Client: The target is a GSKIP domain-containing protein from Pancrustacea: MSCEEEKVLCKEQWRSEANAVIQDVSSGLLSAAVSEVLEITDGGIYINVSTLEGNKYCIELSPNGFAIVGNGFDVRDLKEKQYFETPYSLLDSLSPMYRENFYKQLSSKLEEVQKQRD

The starting nanobody is: QVQLVESGGGLVQAGGSLRLSCAASERTSNILLSGWFRQAPGKEREFVAAISSSGGYTDYADSVKGRFTISRDNNKNTISLQMNSLKPEDTAVYYCAALVLRRFGFRFKPDAHWGQGTQVTVSS

The two are predicted to dock like this:
Amino acid sequence: MSCEEEKVLCKEQWRSEANAVIQDVSSGLLSAAVSEVLEITDGGIYINVSTLEGNKYCIELSPNGFAIVGNGFDVRDLKEKQYFETPYSLLDSLSPMYRENFYKQLSSKLEEVQKQRD
Amino acid sequence: QVQLVESGGGLVQAGGSLRLSCAASERTSNILLSGWFRQAPGKEREFVAAISSSGGYTDYADSVKGRFTISRDNNKNTISLQMNSLKPEDTAVYYCAALVLRRFGFRFKPDAHWGQGTQVTVSS
Repeated sequence: MSCEEEKVLCKEQWRSEANAVIQDVSSGLLSAAVSEVLEITDGGIYINVSTLEGNKYCIELSPNGFAIVGNGFDVRDLKEKQYFETPYSLLDSLSPMYRENFYKQLSSKLEEVQKQRD
Repeated sequence: QVQLVESGGGLVQAGGSLRLSCAASERTSNILLSGWFRQAPGKEREFVAAISSSGGYTDYADSVKGRFTISRDNNKNTISLQMNSLKPEDTAVYYCAALVLRRFGFRFKPDAHWGQGTQVTVSS
């Protein structure tokens, strides 16, 4: 039996999803880790990030996508949420240094792949 | 399976302008980075320009900076390359490329896709 169909992910799957996100974005951040303080629920999981600028945020990963919920680790102090479909678009909005570092690396990777086609 | 289709190539006199477009079959939220490459006769394919899905990151080869502008229309799932002040040395086949996000379980993996190319010829 799988997790309940009403639920997008169960607790184990939320942790796995969050860890995959962290692995995919870590090169553009000082740190990223699942919150050990905020509980994982059927409604989602929280990820603490520290940007290269030194700013700290708490990010919610849920069925609605990615949202900034706090201006610090382990906090949900923001009144309104803006949801992003991917972690890349969220981090792009928060961190000019993330944007520069991450997409520069992706551009270099694209150049490497094109050489293999010939 | 993303398919990329270029358009807008052709013959133009030196100093003229052309606008290339690239349409993708997949929705824009799955494309991380798009770009243009070109290959002149007898030369290796070279980078021209790249743009992120948000449009907040752009990069250009030194040889085209100030003359070419890459842009993105996420609503129409297209990217464009505005080429101004064209020179004979810009003559090449121009290829659209994209890094498309693919989800494999709980991992995100960029996958590269290429168009078939469009010819740009700049006469002296």

Where do they meet?

Consultant: Mainly along a target helix bearing Tyr103, Leu106 and Leu110, which the nanobody covers with its CDRs and framework. CDR3 also reaches the target's Glu17 and Tyr88. Numbering is sequential along each chain, not an antibody scheme. All structures and binding outcomes here are computed rather than measured.

Client: The first step is G56L/L99V. In the binder, Gly56 grazes target Arg99, while Leu99 lies against target Leu106 and Leu110. What happens?

Consultant: The pair is predicted to strengthen binding and becomes the current lead. Leu56 in CDR2 packs against the arginine, and Val99 in CDR3 keeps both leucine contacts. Binder Tyr57 and Trp114 gain hydrogen bonds to the target's Lys104 backbone and Gln114, respectively. Neither mutation can be credited alone.

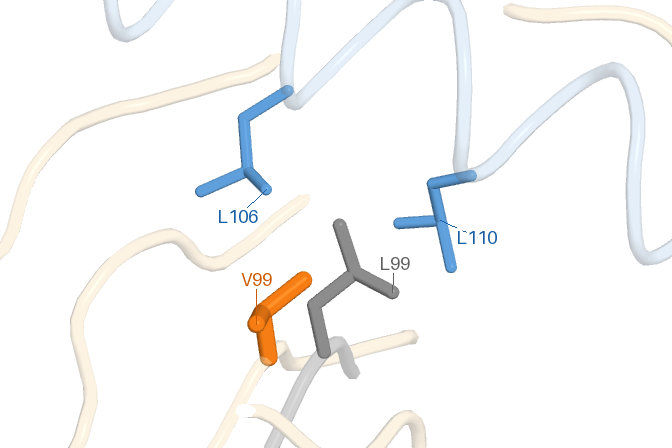
L99V beside target Leu106 and Leu110, with the old side chain gray, the new one orange and target residues blue. Dashes in these pictures mark polar contacts in a single prediction; the description keeps to bonds found in a majority of the models.

Client: What about L56I, changing the leucine on target Arg99?

Consultant: Predicted binding is reduced. Isoleucine still touches the arginine, but despite some new packing elsewhere, CDR2 loses hydrogen bonds to target Asp92 and Lys104. Branching near the backbone may shift the loop.

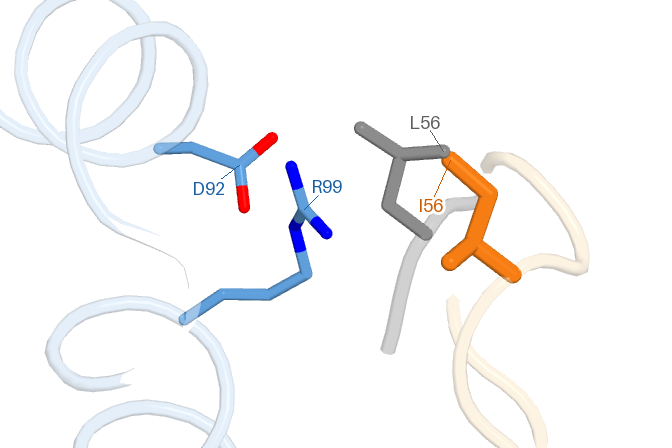
L56I with target Asp92 and Arg99.

Client: And F108L? That CDR3 phenylalanine only brushes target Asp24.

Consultant: It is predicted to bind worse. No reliable pose emerges, so contacts cannot explain the loss.

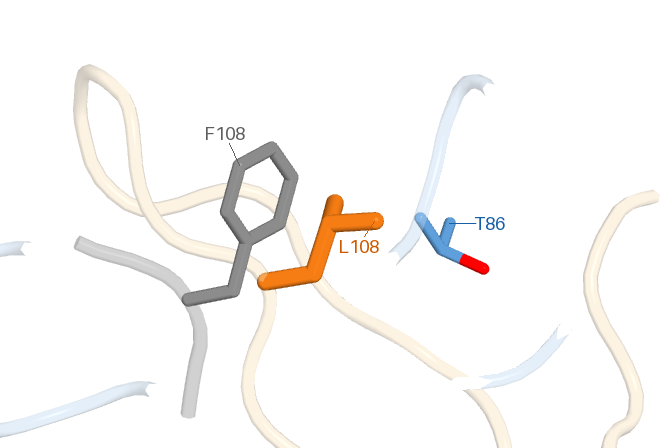
F108L near target Thr86.

Client: How does F108I fare, replacing the same ring near target Asp24?

Consultant: It is predicted to weaken binding. Isoleucine only skims target Asp24 and Tyr88. The ring may matter more than its sparse contacts suggest, perhaps by shaping CDR3.

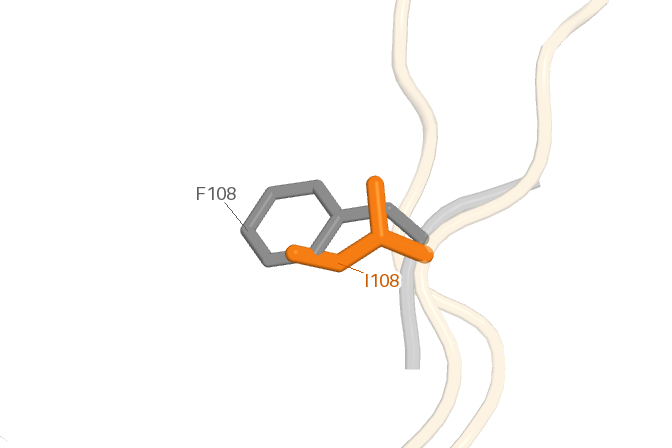
F108I, with no target residue close enough to draw.

Client: Next is L32E/S54G. Binder Leu32 touches target Tyr88, Tyr103 and Leu106, and binder Ser54 hydrogen-bonds to target Asp92.

Consultant: Predicted binding is about unchanged, so the current lead stays. Glutamate keeps only target Tyr103, adding a hydrogen bond to it, while glycine makes no lasting contact. Gains and losses may cancel.

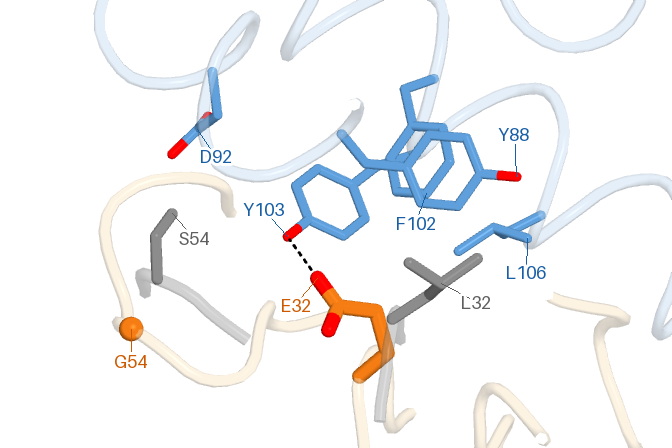
L32E/S54G among target Tyr88, Asp92, Tyr103 and Leu106.

Client: What of L33T/L56I? Leu33 in CDR1 rests on target Tyr103, Leu106 and Ser107, and binder Leu56 on target Arg99.

Consultant: This design is predicted to bind far worse, and cannot be placed with confidence. L56I was already unfavorable alone, and a small polar threonine probably adds a loss of hydrophobic packing.

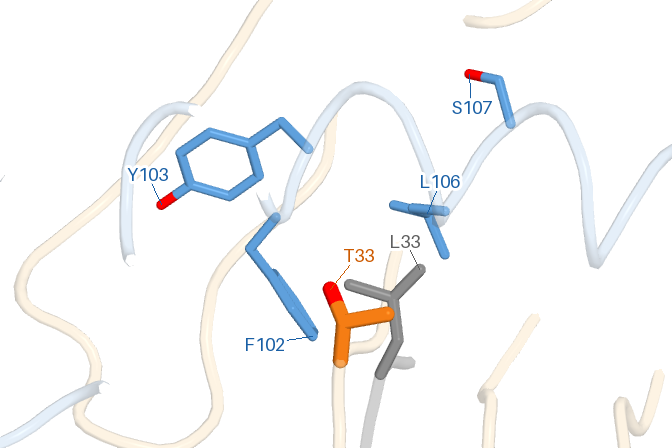
L33T facing target Phe102, Tyr103, Leu106 and Ser107.

Client: And L33V alone, against those same three helix residues?

Consultant: Predicted binding is reduced, with no dependable pose. Valine is hydrophobic but may be too short to reach the helix.

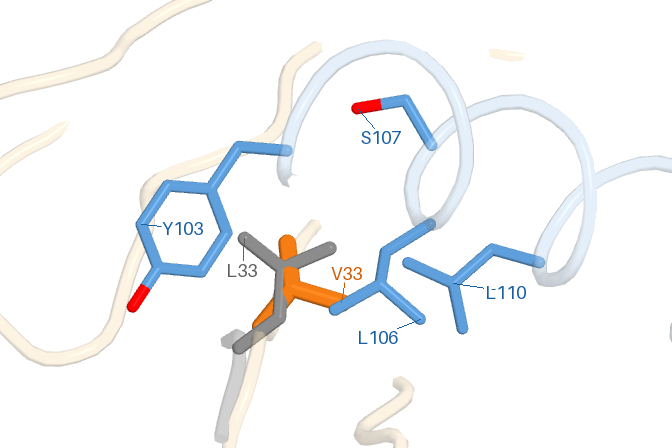
L33V with target Tyr103, Leu106, Ser107 and Leu110.

Client: What does L33M do on that patch?

Consultant: It is predicted to weaken binding. Methionine keeps target Tyr103 and Leu106 but loses Ser107, and binder Tyr57 loses its hydrogen bond to the target backbone. Leucine's shape seems to matter as well as its hydrophobicity.

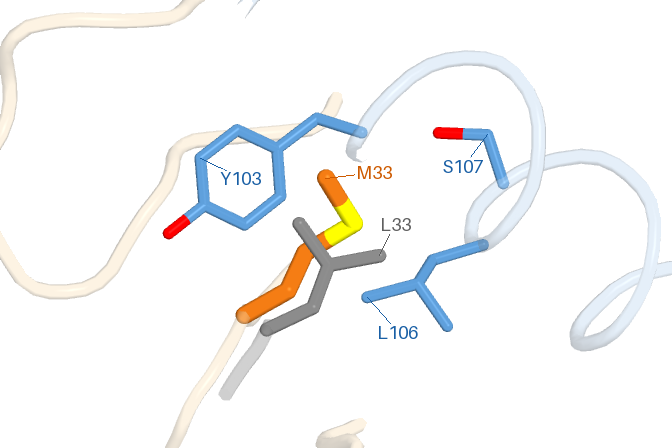
L33M against target Tyr103, Leu106 and Ser107.

Client: Ser52 in CDR2 sits against target Tyr103. What about S52R?

Consultant: Predicted binding is greatly reduced. There is no trustworthy pose to inspect, but arginine is plausibly too bulky here, and its charge could be unwelcome near target Arg99.

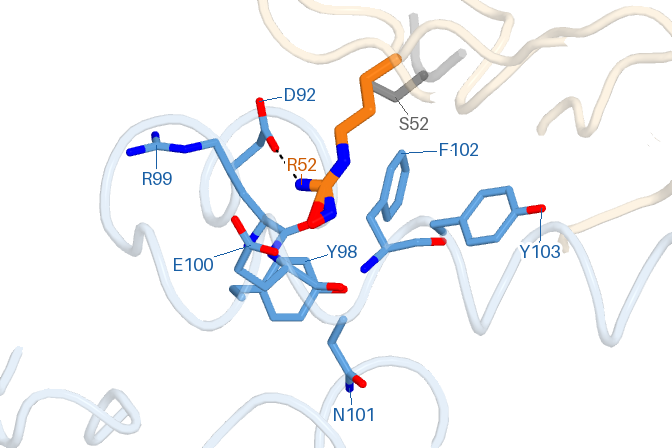
S52R amid target Asp92, Arg99, Glu100 and Tyr103.

Client: And S54N, at the serine hydrogen-bonded to target Asp92?

Consultant: It is predicted to bind better and is carried forward. Asparagine keeps that bond, perhaps with better reach or geometry. A few contacts elsewhere disappear, so the contacts alone do not explain the gain.

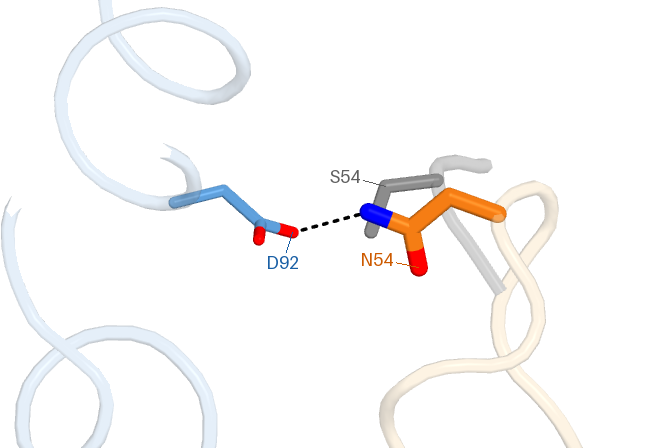
S54N beside target Asp92.

Client: The next step is P110L, where the CDR3 proline leans on target Leu106.

Consultant: Predicted binding is improved, making this the current lead. The new leucine hardly touches that residue, but its neighbors change partners. Binder Arg107 moves its salt bridge from target Asp24 to Glu17, binder Phe108 trades target Glu85 for Phe66, and binder Val99 regains target Leu106. Removing proline's backbone constraint may let the loop settle better.

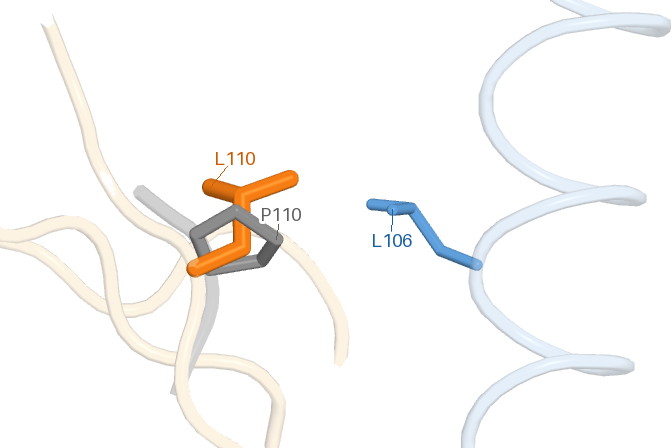
P110L near target Leu106.

Client: What about F106L? Binder Phe106 contacts target Leu9, Trp14, Glu17, Leu61, Ser62 and Pro63.

Consultant: The mutation is predicted to weaken binding. Of those partners, only Glu17 remains. Leucine apparently cannot fill this largely hydrophobic pocket as the ring does.

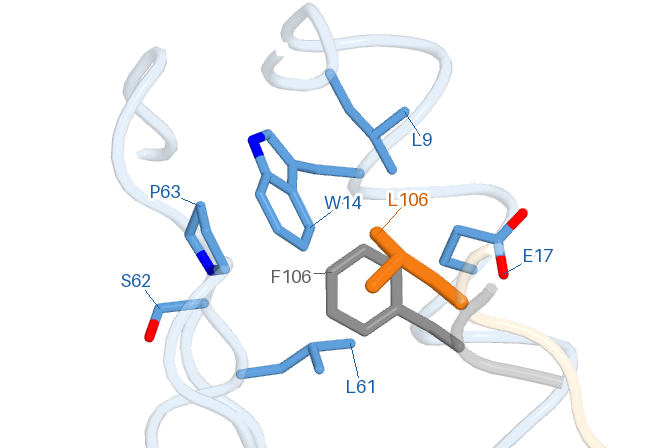
F106L among target Leu9, Trp14, Glu17, Leu61, Ser62 and Pro63.

Client: How does L56I fare in the current lead, where leucine still meets target Arg99?

Consultant: It is again predicted to bind worse. The arginine contact persists and nothing else visibly changes, so the contacts leave the preference for leucine unexplained.

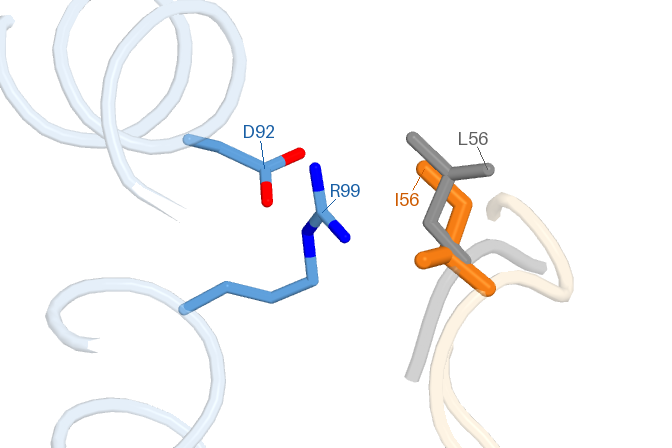
L56I beside target Asp92 and Arg99.

Client: Leu101 in CDR3 touches target Tyr88. What does L101V do?

Consultant: It is predicted to strengthen binding and joins the current lead. Valine rests on target Thr86 instead, while binder Leu32 regains target Tyr88 and binder Leu110 reaches target Phe102. The smaller side chain may make room for its neighbors.

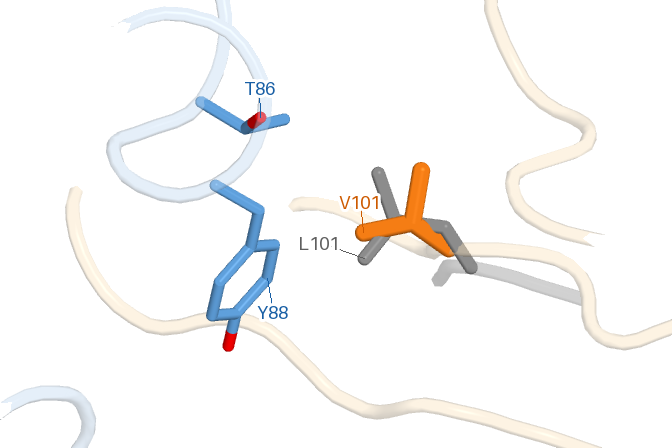
L101V with target Thr86 and Tyr88.

Client: And F108L, now that the ring lies against target Phe66, Thr86, Pro87 and Tyr88?

Consultant: Predicted binding is reduced. Leucine keeps the other three but loses target Phe66, suggesting that the ring's reach or aromatic packing matters.

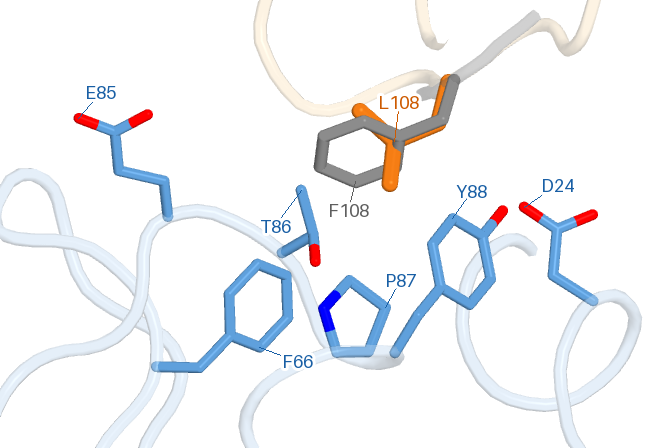
F108L near target Phe66, Thr86, Pro87 and Tyr88.

Client: What about Y57W? That CDR2 tyrosine covers target Arg99, Glu100 and Tyr103.

Consultant: Predicted binding is essentially the same, so tyrosine stays. Tryptophan keeps those contacts, touches target Lys104 and hydrogen-bonds to target Glu100. However, binder Arg45 ends up near target Arg117, and repulsion may offset the gains.

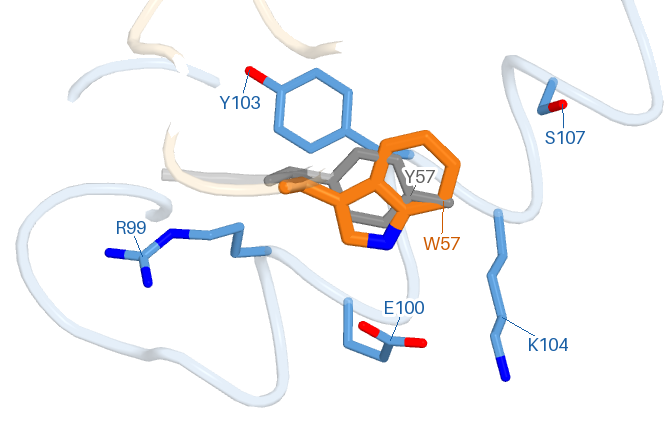
Y57W with target Arg99, Glu100, Tyr103 and Lys104.

Client: Which design comes out best overall?

Consultant: The one carrying S54N/G56L/L99V/L101V/P110L. It is predicted to bind far better than the start, with a confidently modelled interface. Its sequence is: QVQLVESGGGLVQAGGSLRLSCAASERTSNILLSGWFRQAPGKEREFVAAISSNGLYTDYADSVKGRFTISRDNNKNTISLQMNSLKPEDTAVYYCAAVVVRRFGFRFKLDAHWGQGTQVTVSS

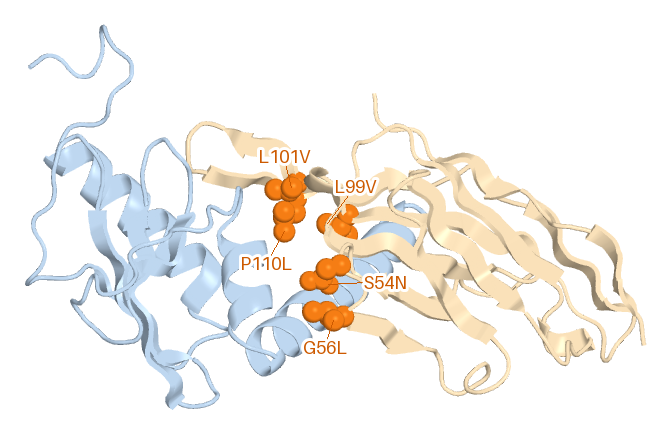
The final complex, with the target pale blue, the binder pale orange and side chains that differ from the start as orange spheres.

Client: So what does this target want from a binder?

Consultant: The predictions favor closely fitted hydrophobic cover for the target helix from Phe102 to Leu110. The binder supplies this through Leu32, Leu33, Val99 and its own Leu110, along with the untested framework residues Phe37 and Trp114.

In CDR3, they favor phenylalanine at 106 for the pocket by target Trp14, phenylalanine at 108 against target Phe66, a compact valine at 101, and leucine over proline at 110. Binder Arg107 then pairs with target Glu17.

In CDR2, they favor a small residue at 52, asparagine at 54 to bond with target Asp92, and leucine at 56 against target Arg99. Tyrosine and tryptophan serve about equally at 57.

They argue against arginine at binder position 52, isoleucine at 56, valine, methionine and probably threonine at 33, and trading either of those two CDR3 rings for a smaller aliphatic side chain.